# Mutating a minibinder against a PRC-barrel domain protein

The target was a PRC-barrel domain protein with this sequence: MSETGPPPTVFHMLERNIGRRIVAILDPAYGFEGTLVAVTRDPAGIWLSDADAIILRSTIAQPIPQVVSKEQRSEIFINLNSVQRIEVLHKGR

The starting design was a 93-residue minibinder: EEELEREIRRLIERAFRGPASDVRVRFSRRYRVVSLYVAGFEDEEQALRALALAIAGRFPVNVALSKGRRLSRRARRRLRRILRAFRRAARRR

In silico complex, binder last:
């Protein structure tokens, strides 16, 4: 039994959104926001560029990611098995 | 866990090749994020991305790449001591 691989529809949805800003939520209070630049299947994951660590709603913003909020061209590879939820941000907002 | 950190450190040392490159490593155990802060990384971007994929493909972790500031020789030595102390203290005392 394996839940290590996301469903195929997740990969298709992600691939259609390359170039958009997304938010990957790893746990209810923490995640990353960045531009989706690539999707991989082996290992199953996503590359974000210009990525910031974020603290979610209802929590006080912490400067923990001051180093991680990446003054420059920070990239993060996120294993999809670590992600609870992905939200695609609407451009123009 | 200690073996995970040791293996990741070895991979990082193999990738650290630039004469001006310097790498700072942070582990977030709760979110399984390995953050690499690399000075002078723009000449090594492909190698750093390959390293991140190698880490993420072998270990259940997420990998962040950030542009770092160059560290003085003294600061690099201190970082190494911190990593050794972290290794000694990681789990199991």
């Amino acid at each position: 039994m394996s839940e290590t691989g996301p469903p195929p529809t997740v990969f298709h949805m992600l691939e259609r959104n390359i170039g958009r800003r997304i938010v990957a939520i790893l746990d209810p209070a923490y995640g990353f926001e960045g531009t989706l630049v690539a999707v991989t299947r082996d290992p199953a994951g996503i590359w974000l560029s210009d990525a910031d660590a974020i603290i979610l709603r209802s929590t006080i913003a912490q400067p923990i990611p001051q180093v991680v909020s990446k003054e420059q061209r920070s990239e993060i590879f996120i294993n999809l098995n670590s992600v609870q939820r992905i939200e695609v941000l609407h451009k123009g907002r | 866990e200690e073996e995970l950190e040791r293996e990741i450190r070895r991979l990082i040392e193999r990738a650290f090749r630039g004469p001006a490159s310097d790498v700072r490593v942070r582990f977030s155990r709760r979110y399984r994020v390995v953050s690499l802060y690399v000075a002078g990384f723009e000449d090594e971007e492909q190698a750093l991305r390959a390293l991140a994929l190698a880490i993420a493909g072998r270990f259940p972790v997420n990998v962040a790449l950030s542009k770092g500031r160059r560290l003085s020789r003294r600061a690099r030595r201190r970082l190494r001591r911190i990593l050794r102390a972290f290794r000694r203290a990681a789990r199991r005392r």

The site lay mostly on the target's strands. The binder's third strand paired with one of them, through backbone hydrogen bonds from Val63 to target Phe77 and from Leu65 to target Glu75. The binder's second helix covered target Pro43, Trp47 and Phe77, while binder Tyr31 and Val33 met target Tyr30 and Phe32.

All structures and effects on binding described here were computed, and none has been tested experimentally. Each trial mutated the working design, meaning the best binder up to that point, and was compared with it.

## Trial 1: Pro60→Gly

For the binder carrying Pro60→Gly, the predicted association was favored over that of the starting design. The loop proline had made no steady contact, and glycine only grazed target Asn79. Elsewhere, binder Arg30 gained a hydrogen bond to target Tyr30. Glycine's flexibility may have eased the approach into the third strand. This variant became the working design.

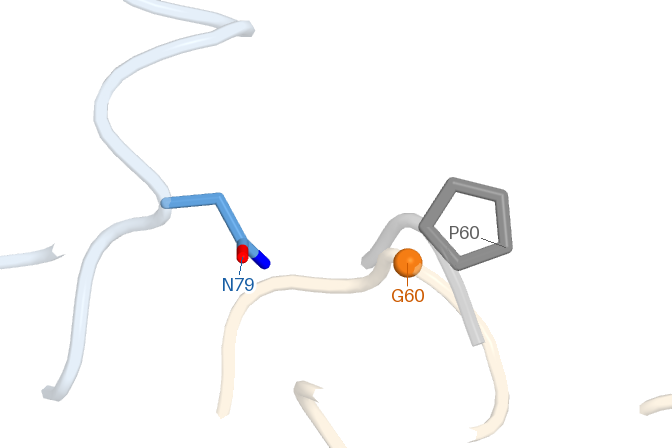
Pro60→Gly beside target Asn79, with the old side chain in gray, the new residue in orange and the target in blue. Only one of the repeated predictions is pictured each time, with dashes for its possible hydrogen bonds; a bond that most other predictions lack is treated as absent in the text.

## Trial 2: Val33→Leu/Tyr37→Phe/Ala56→Lys/Val61→Asn

As a result of Val33→Leu/Tyr37→Phe/Ala56→Lys/Val61→Asn, predicted affinity fell sharply. The binder could not be placed reliably. Previously, Val33 had rested on target Phe32 and Ile76, Ala56 had rested on target Phe77, and Val61 had made a backbone hydrogen bond to target Asn79; Tyr37 had no steady partner. A long, charged lysine may have fitted poorly against Phe77, but the four effects could not be separated.

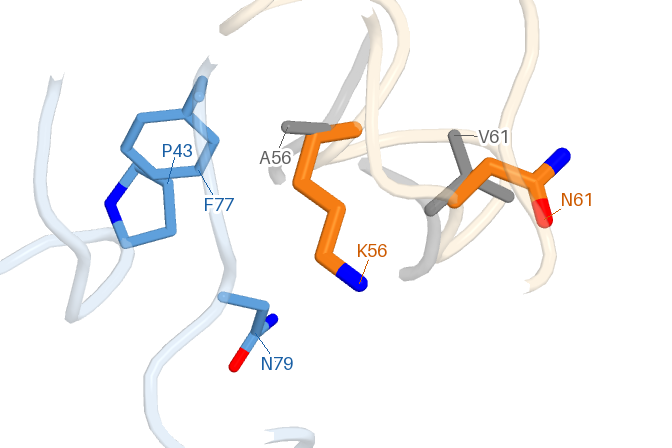
Ala56→Lys and Val61→Asn near target Pro43, Phe77 and Asn79.

## Trial 3: Arg30→Met/Tyr37→His/Ala52→Thr/Lys67→Tyr

For the Arg30→Met/Tyr37→His/Ala52→Thr/Lys67→Tyr variant, modeled binding deteriorated. Methionine barely reached target Tyr30, giving up arginine's packing and hydrogen bond. Thr52 still lay against target Trp47, but binder Leu65 no longer did. His37 made no steady contact, and Tyr67 only brushed target Glu75. Either loss could have contributed, and the variant was dropped.

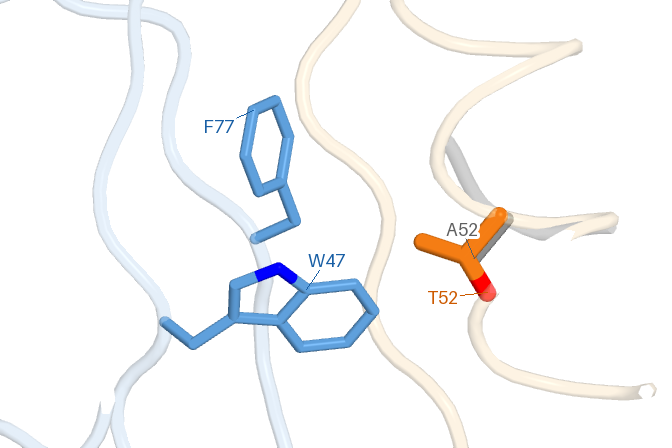
Ala52→Thr with target Trp47 and Phe77.

## Trial 4: Phe41→Arg/Asn62→Thr/Val63→Phe/Leu65→Ala

In silico, Phe41→Arg/Asn62→Thr/Val63→Phe/Leu65→Ala greatly lowered affinity. No dependable complex emerged. Phe41 had been outside the interface, but the other mutations all fell on the pairing strand, where Asn62 had engaged target Ile78 and Asn79, Val63 had bonded to target Phe77, and Leu65 had touched target Trp47. Changing them together plausibly upset the pairing.

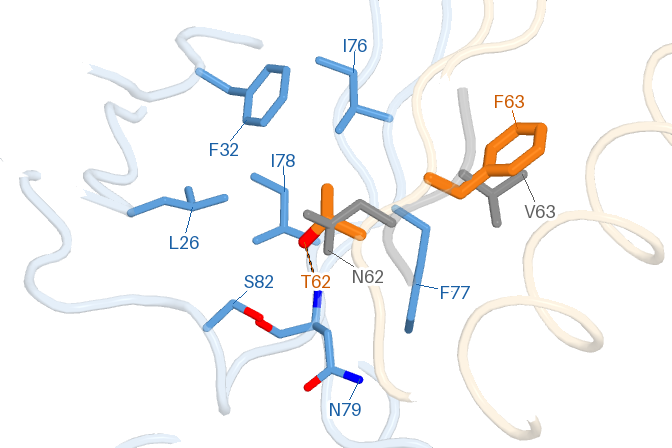
Asn62→Thr and Val63→Phe near target Phe32, Ile76, Phe77, Ile78, Asn79 and Ser82.

## Trial 5: Ser28→Asp/Tyr31→Phe/Ser35→Asp/Val63→Ile

With Ser28→Asp/Tyr31→Phe/Ser35→Asp/Val63→Ile, the computed association was more favorable than the working design's. Neither serine had held a steady contact, whereas both aspartates formed salt bridges with target Arg73, although Asp28 also approached the like-charged target Glu71. Phe31 kept tyrosine's contacts with target Tyr30 and Phe32 and added Ala53, Ile54, Ile55 and Glu71. Ile63 preserved the strand pairing, and binder Arg30 traded target Tyr30 for a salt bridge with Glu71.

Charge pairing and a better seat for the less polar ring were both plausible causes. All four mutations were carried forward.

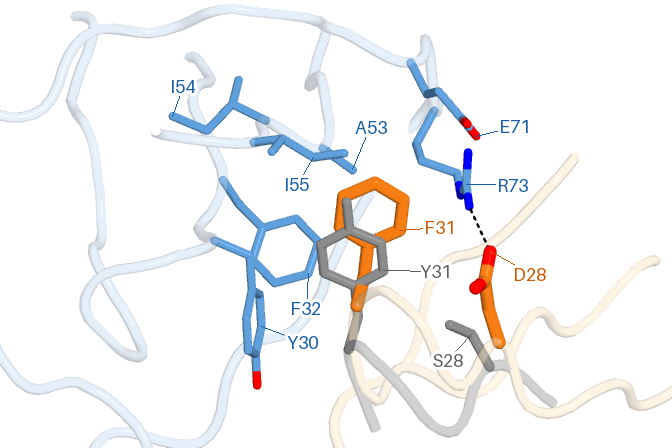
Tyr31→Phe and Ser28→Asp among target Tyr30, Phe32, Ala53, Ile54, Ile55, Glu71 and Arg73.

## Trial 6: Asp35→Gly/Val61→Leu/Ile63→Phe/Ala64→Ser

Following Asp35→Gly/Val61→Leu/Ile63→Phe/Ala64→Ser, expected affinity dropped steeply. The binder's position became uncertain. Glycine removed a carboxylate that had paired with target Arg73, and it tends to destabilize strands. The other mutations lay along the segment facing target residues Arg73 to Asn79. Phe63 had also appeared in trial 4, which made it suspect, though it was never tested alone.

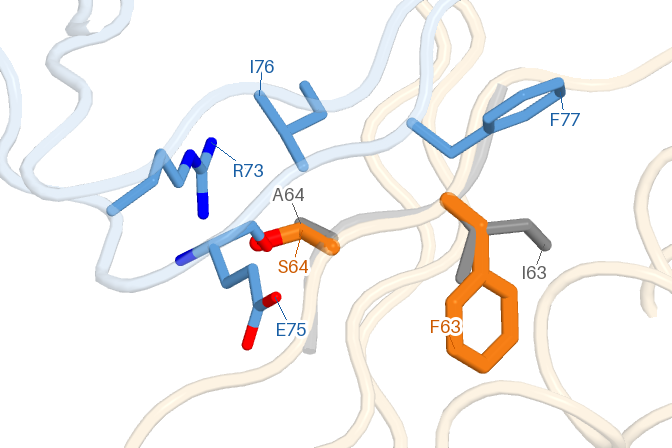
Ile63→Phe and Ala64→Ser opposite target Arg73, Glu75, Ile76 and Phe77.

## Trial 7: Ala64→Tyr

For the Ala64→Tyr variant, predicted binding deteriorated severely. Alanine had lightly touched target Arg73, Glu75 and Ile76. Tyrosine packed against target Ser74 and Ile76, but the salt bridges from binder Asp28 to target Arg73 and from binder Arg30 to target Glu71 disappeared. The ring apparently gained local contact at the expense of the neighboring charge pairs.

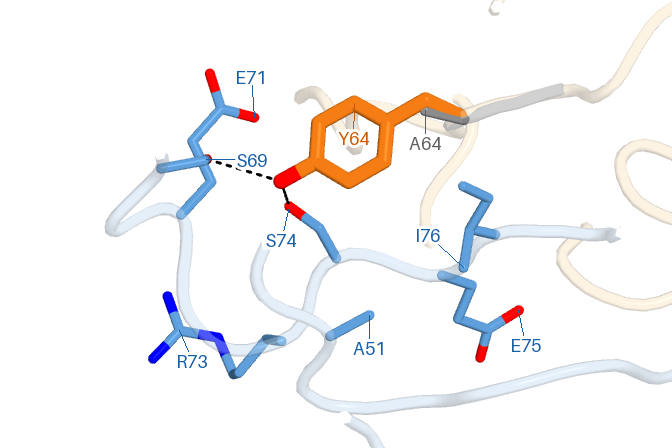
Ala64→Tyr beside target Glu71, Arg73, Ser74, Glu75 and Ile76.

## Trial 8: Asp28→Asn/Phe31→Ala/Val33→Ile/Gly57→Val

In silico, Asp28→Asn/Phe31→Ala/Val33→Ile/Gly57→Val weakened binding drastically. No trustworthy placement was found. Asparagine lacked the charge that had paired with target Arg73, and alanine lacked the ring that had covered the patch around target Phe32 and Ile55. The other mutations added bulk near target Phe32 and Pro43. Any of these could have mattered.

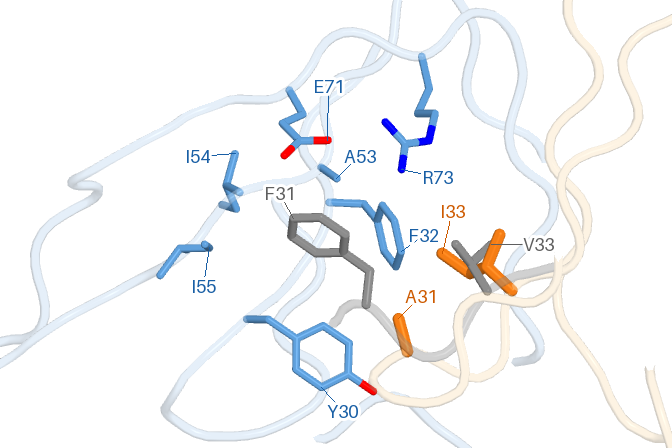
Phe31→Ala and Val33→Ile, laid onto the working design's pose, near target Tyr30, Phe32, Ile54 and Ile55.

## Trial 9: Phe31→Asp/Gly60→Glu

For the binder carrying Phe31→Asp/Gly60→Glu, the modeled association was strongly disfavored relative to the working design. Asp31 packed against and hydrogen-bonded to target Tyr30 but lost phenylalanine's other partners, and binder Arg30 lost its salt bridge. Glu60 merely skimmed target Asn79 and Asn81. A small carboxylate probably suited the largely hydrophobic patch poorly, although losing glycine may also have hurt.

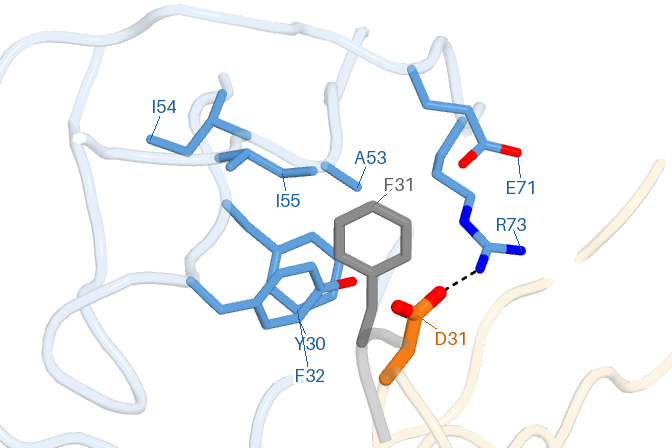
Phe31→Asp with target Tyr30, Phe32, Ala53, Ile54 and Ile55.

## Trial 10: Leu65→Tyr

As a result of Leu65→Tyr, computed affinity decreased. The backbone hydrogen bond to target Glu75 survived, but the side chain packed against Glu75 instead of target Trp47. Leucine's nonpolar contact with the indole ring seemed the more useful one, and leucine was kept.

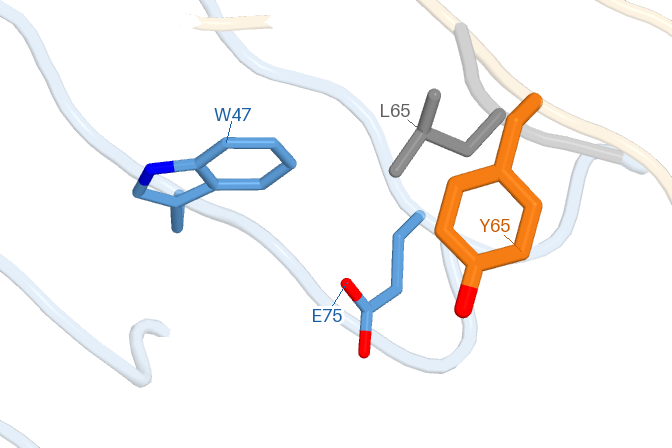
Leu65→Tyr with target Trp47 and Glu75.

## Trial 11: Arg32→Leu/Arg49→Ala

For the Arg32→Leu/Arg49→Ala variant, binding was predicted to weaken. Leu32 touched target Tyr30 as arginine had, and Ala49 still touched target Trp47, but the salt bridge from position 49 to target Glu75 was gone. That loss was the likeliest explanation, though it was not isolated.

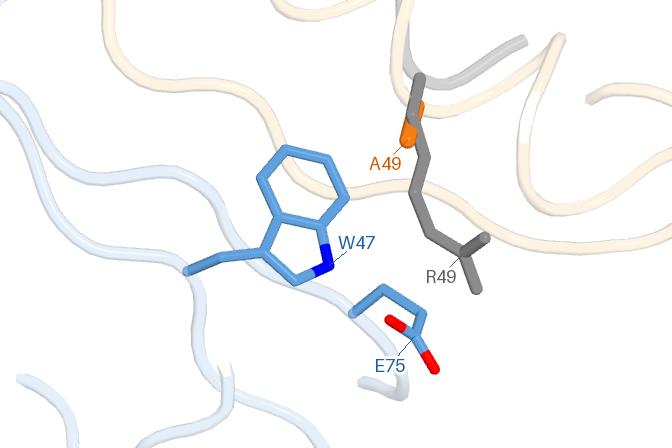
Arg49→Ala with target Trp47 and Glu75.

## Trial 12: Leu53→Glu

In silico, Leu53→Glu left affinity about the same. Leucine had packed against target Pro43, Trp47 and Phe77. Glutamate retained both aromatic partners and added a hydrogen bond to Trp47, while binder Val61 and Asn62 each lost one to target Asn79. Gains and losses may have canceled, and the working design stayed as it was.

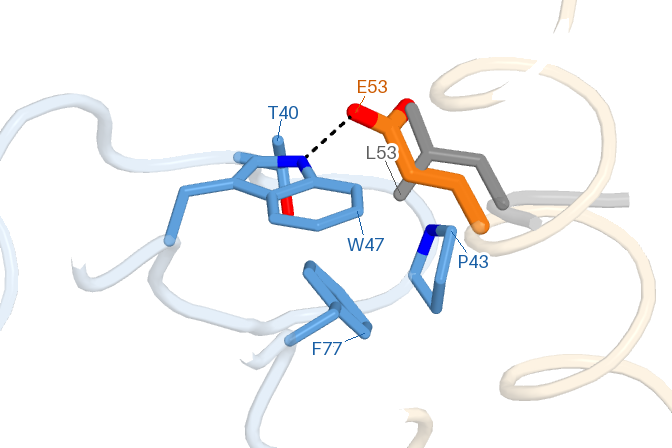
Leu53→Glu near target Thr40, Pro43, Trp47 and Phe77.

## Trial 13: Ala64→Leu

With Ala64→Leu, the predicted association was less favorable than the working design's. Leucine only grazed target Ser74, Glu75 and Ile76, the binder shifted, and the same salt bridges broke as with Tyr64. Together, these trials suggested that position 64 had little room for a large side chain.

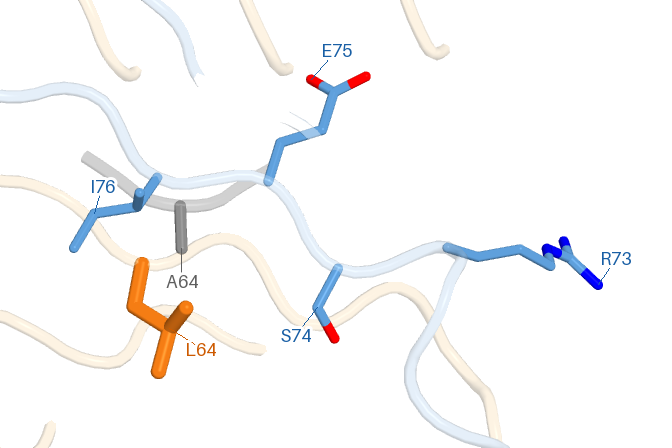
Ala64→Leu beside target Arg73, Ser74, Glu75 and Ile76.

## Trial 14: Glu1→Asp/Leu53→Glu

As a result of Glu1→Asp/Leu53→Glu, predicted affinity increased. Glu53 again hydrogen-bonded to target Trp47, this time keeping all of leucine's packing partners. Binder Ala56 gained a backbone hydrogen bond to target Asn79 as binder Val61 lost one. Position 1 made no steady contact before or after, so the contacts did not clearly explain the difference from trial 12. Both mutations entered the working design.

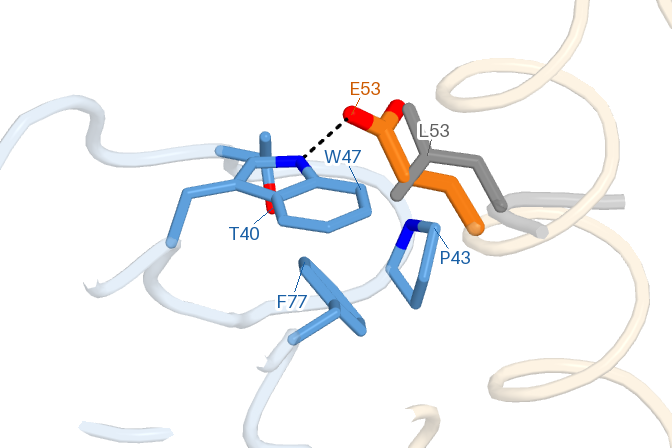
Leu53→Glu with target Thr40, Pro43, Trp47 and Phe77.

## Trial 15: Asn62→Val

For the Asn62→Val variant, modeled binding deteriorated greatly. Asparagine had packed against target Ile78 and hydrogen-bonded to target Ser82 and the backbone of Asn79. Valine touched target Phe32 and Ile78 but could not supply those side-chain bonds, and binder Phe31 slipped off target Tyr30 and Phe32. The amide appeared to be an anchor that nonpolar packing could not replace.

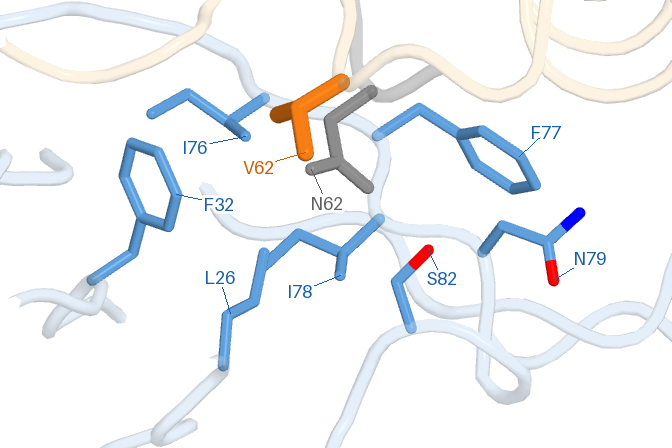
Asn62→Val among target Leu26, Phe32, Ile78, Asn79 and Ser82.

## Trial 16: Ile63→Val

In silico, Ile63→Val raised affinity. Restoring the original residue kept the backbone bond to target Phe77, while new packing appeared from binder Phe31, Asp35 and Asn62 to target Ile54, Arg73 and Phe32, respectively. The smaller side chain may have let the binder settle more closely, which also suggested that Ile63 had not driven the gain in trial 5. Valine was kept.

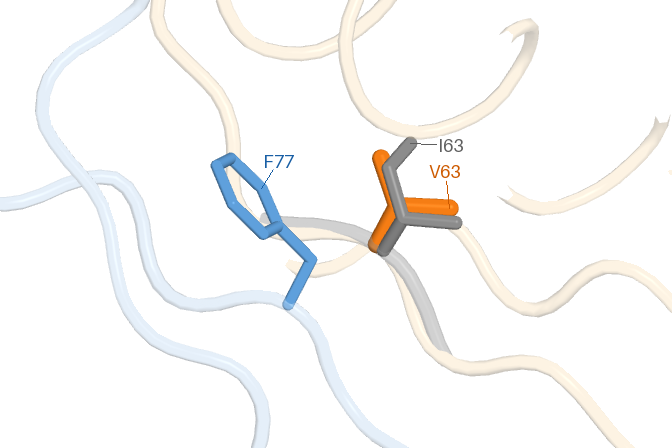
Ile63→Val opposite target Phe77.

## The final design

The best design overall carried Glu1→Asp/Ser28→Asp/Tyr31→Phe/Ser35→Asp/Leu53→Glu/Pro60→Gly. It was predicted to bind far better than the starting design, with a confidently modeled interface.

Its sequence was: DEELEREIRRLIERAFRGPASDVRVRFDRRFRVVDLYVAGFEDEEQALRALAEAIAGRFGVNVALSKGRRLSRRARRRLRRILRAFRRAARRR

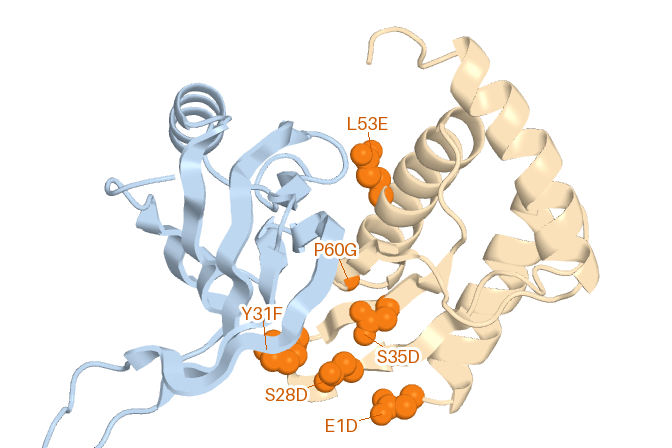
The final complex, with the target in pale blue, the binder in pale orange and side chains that differ from the start as orange spheres.

## What this target wants from a binder

The predictions favored a binder strand paired with target Glu75 and Phe77. Along it, they favored Asn62 for hydrogen bonds to target Asn79 and Ser82, a compact Val63, a small Ala64, and Leu65 against target Trp47. The binder's helix covered Trp47 and Phe77 with small Ala52 and Ala56, Arg49 paired with target Glu75, and position 53 accepted leucine or glutamate. Gly60 was preferred to proline in the loop before the strand.

On the other flank, the favored designs placed Phe31 on the patch around target Tyr30, Phe32 and Ile55, Asp28 and Asp35 beside target Arg73, and Arg30 beside target Glu71, although these were only ever changed in combination.

The clearest things to avoid, according to the predictions, were bulk at binder position 64, valine at 62 and tyrosine at 65. Grouped mutations also cautioned against phenylalanine at 63, removing the ring at 31 and removing the charge at 49.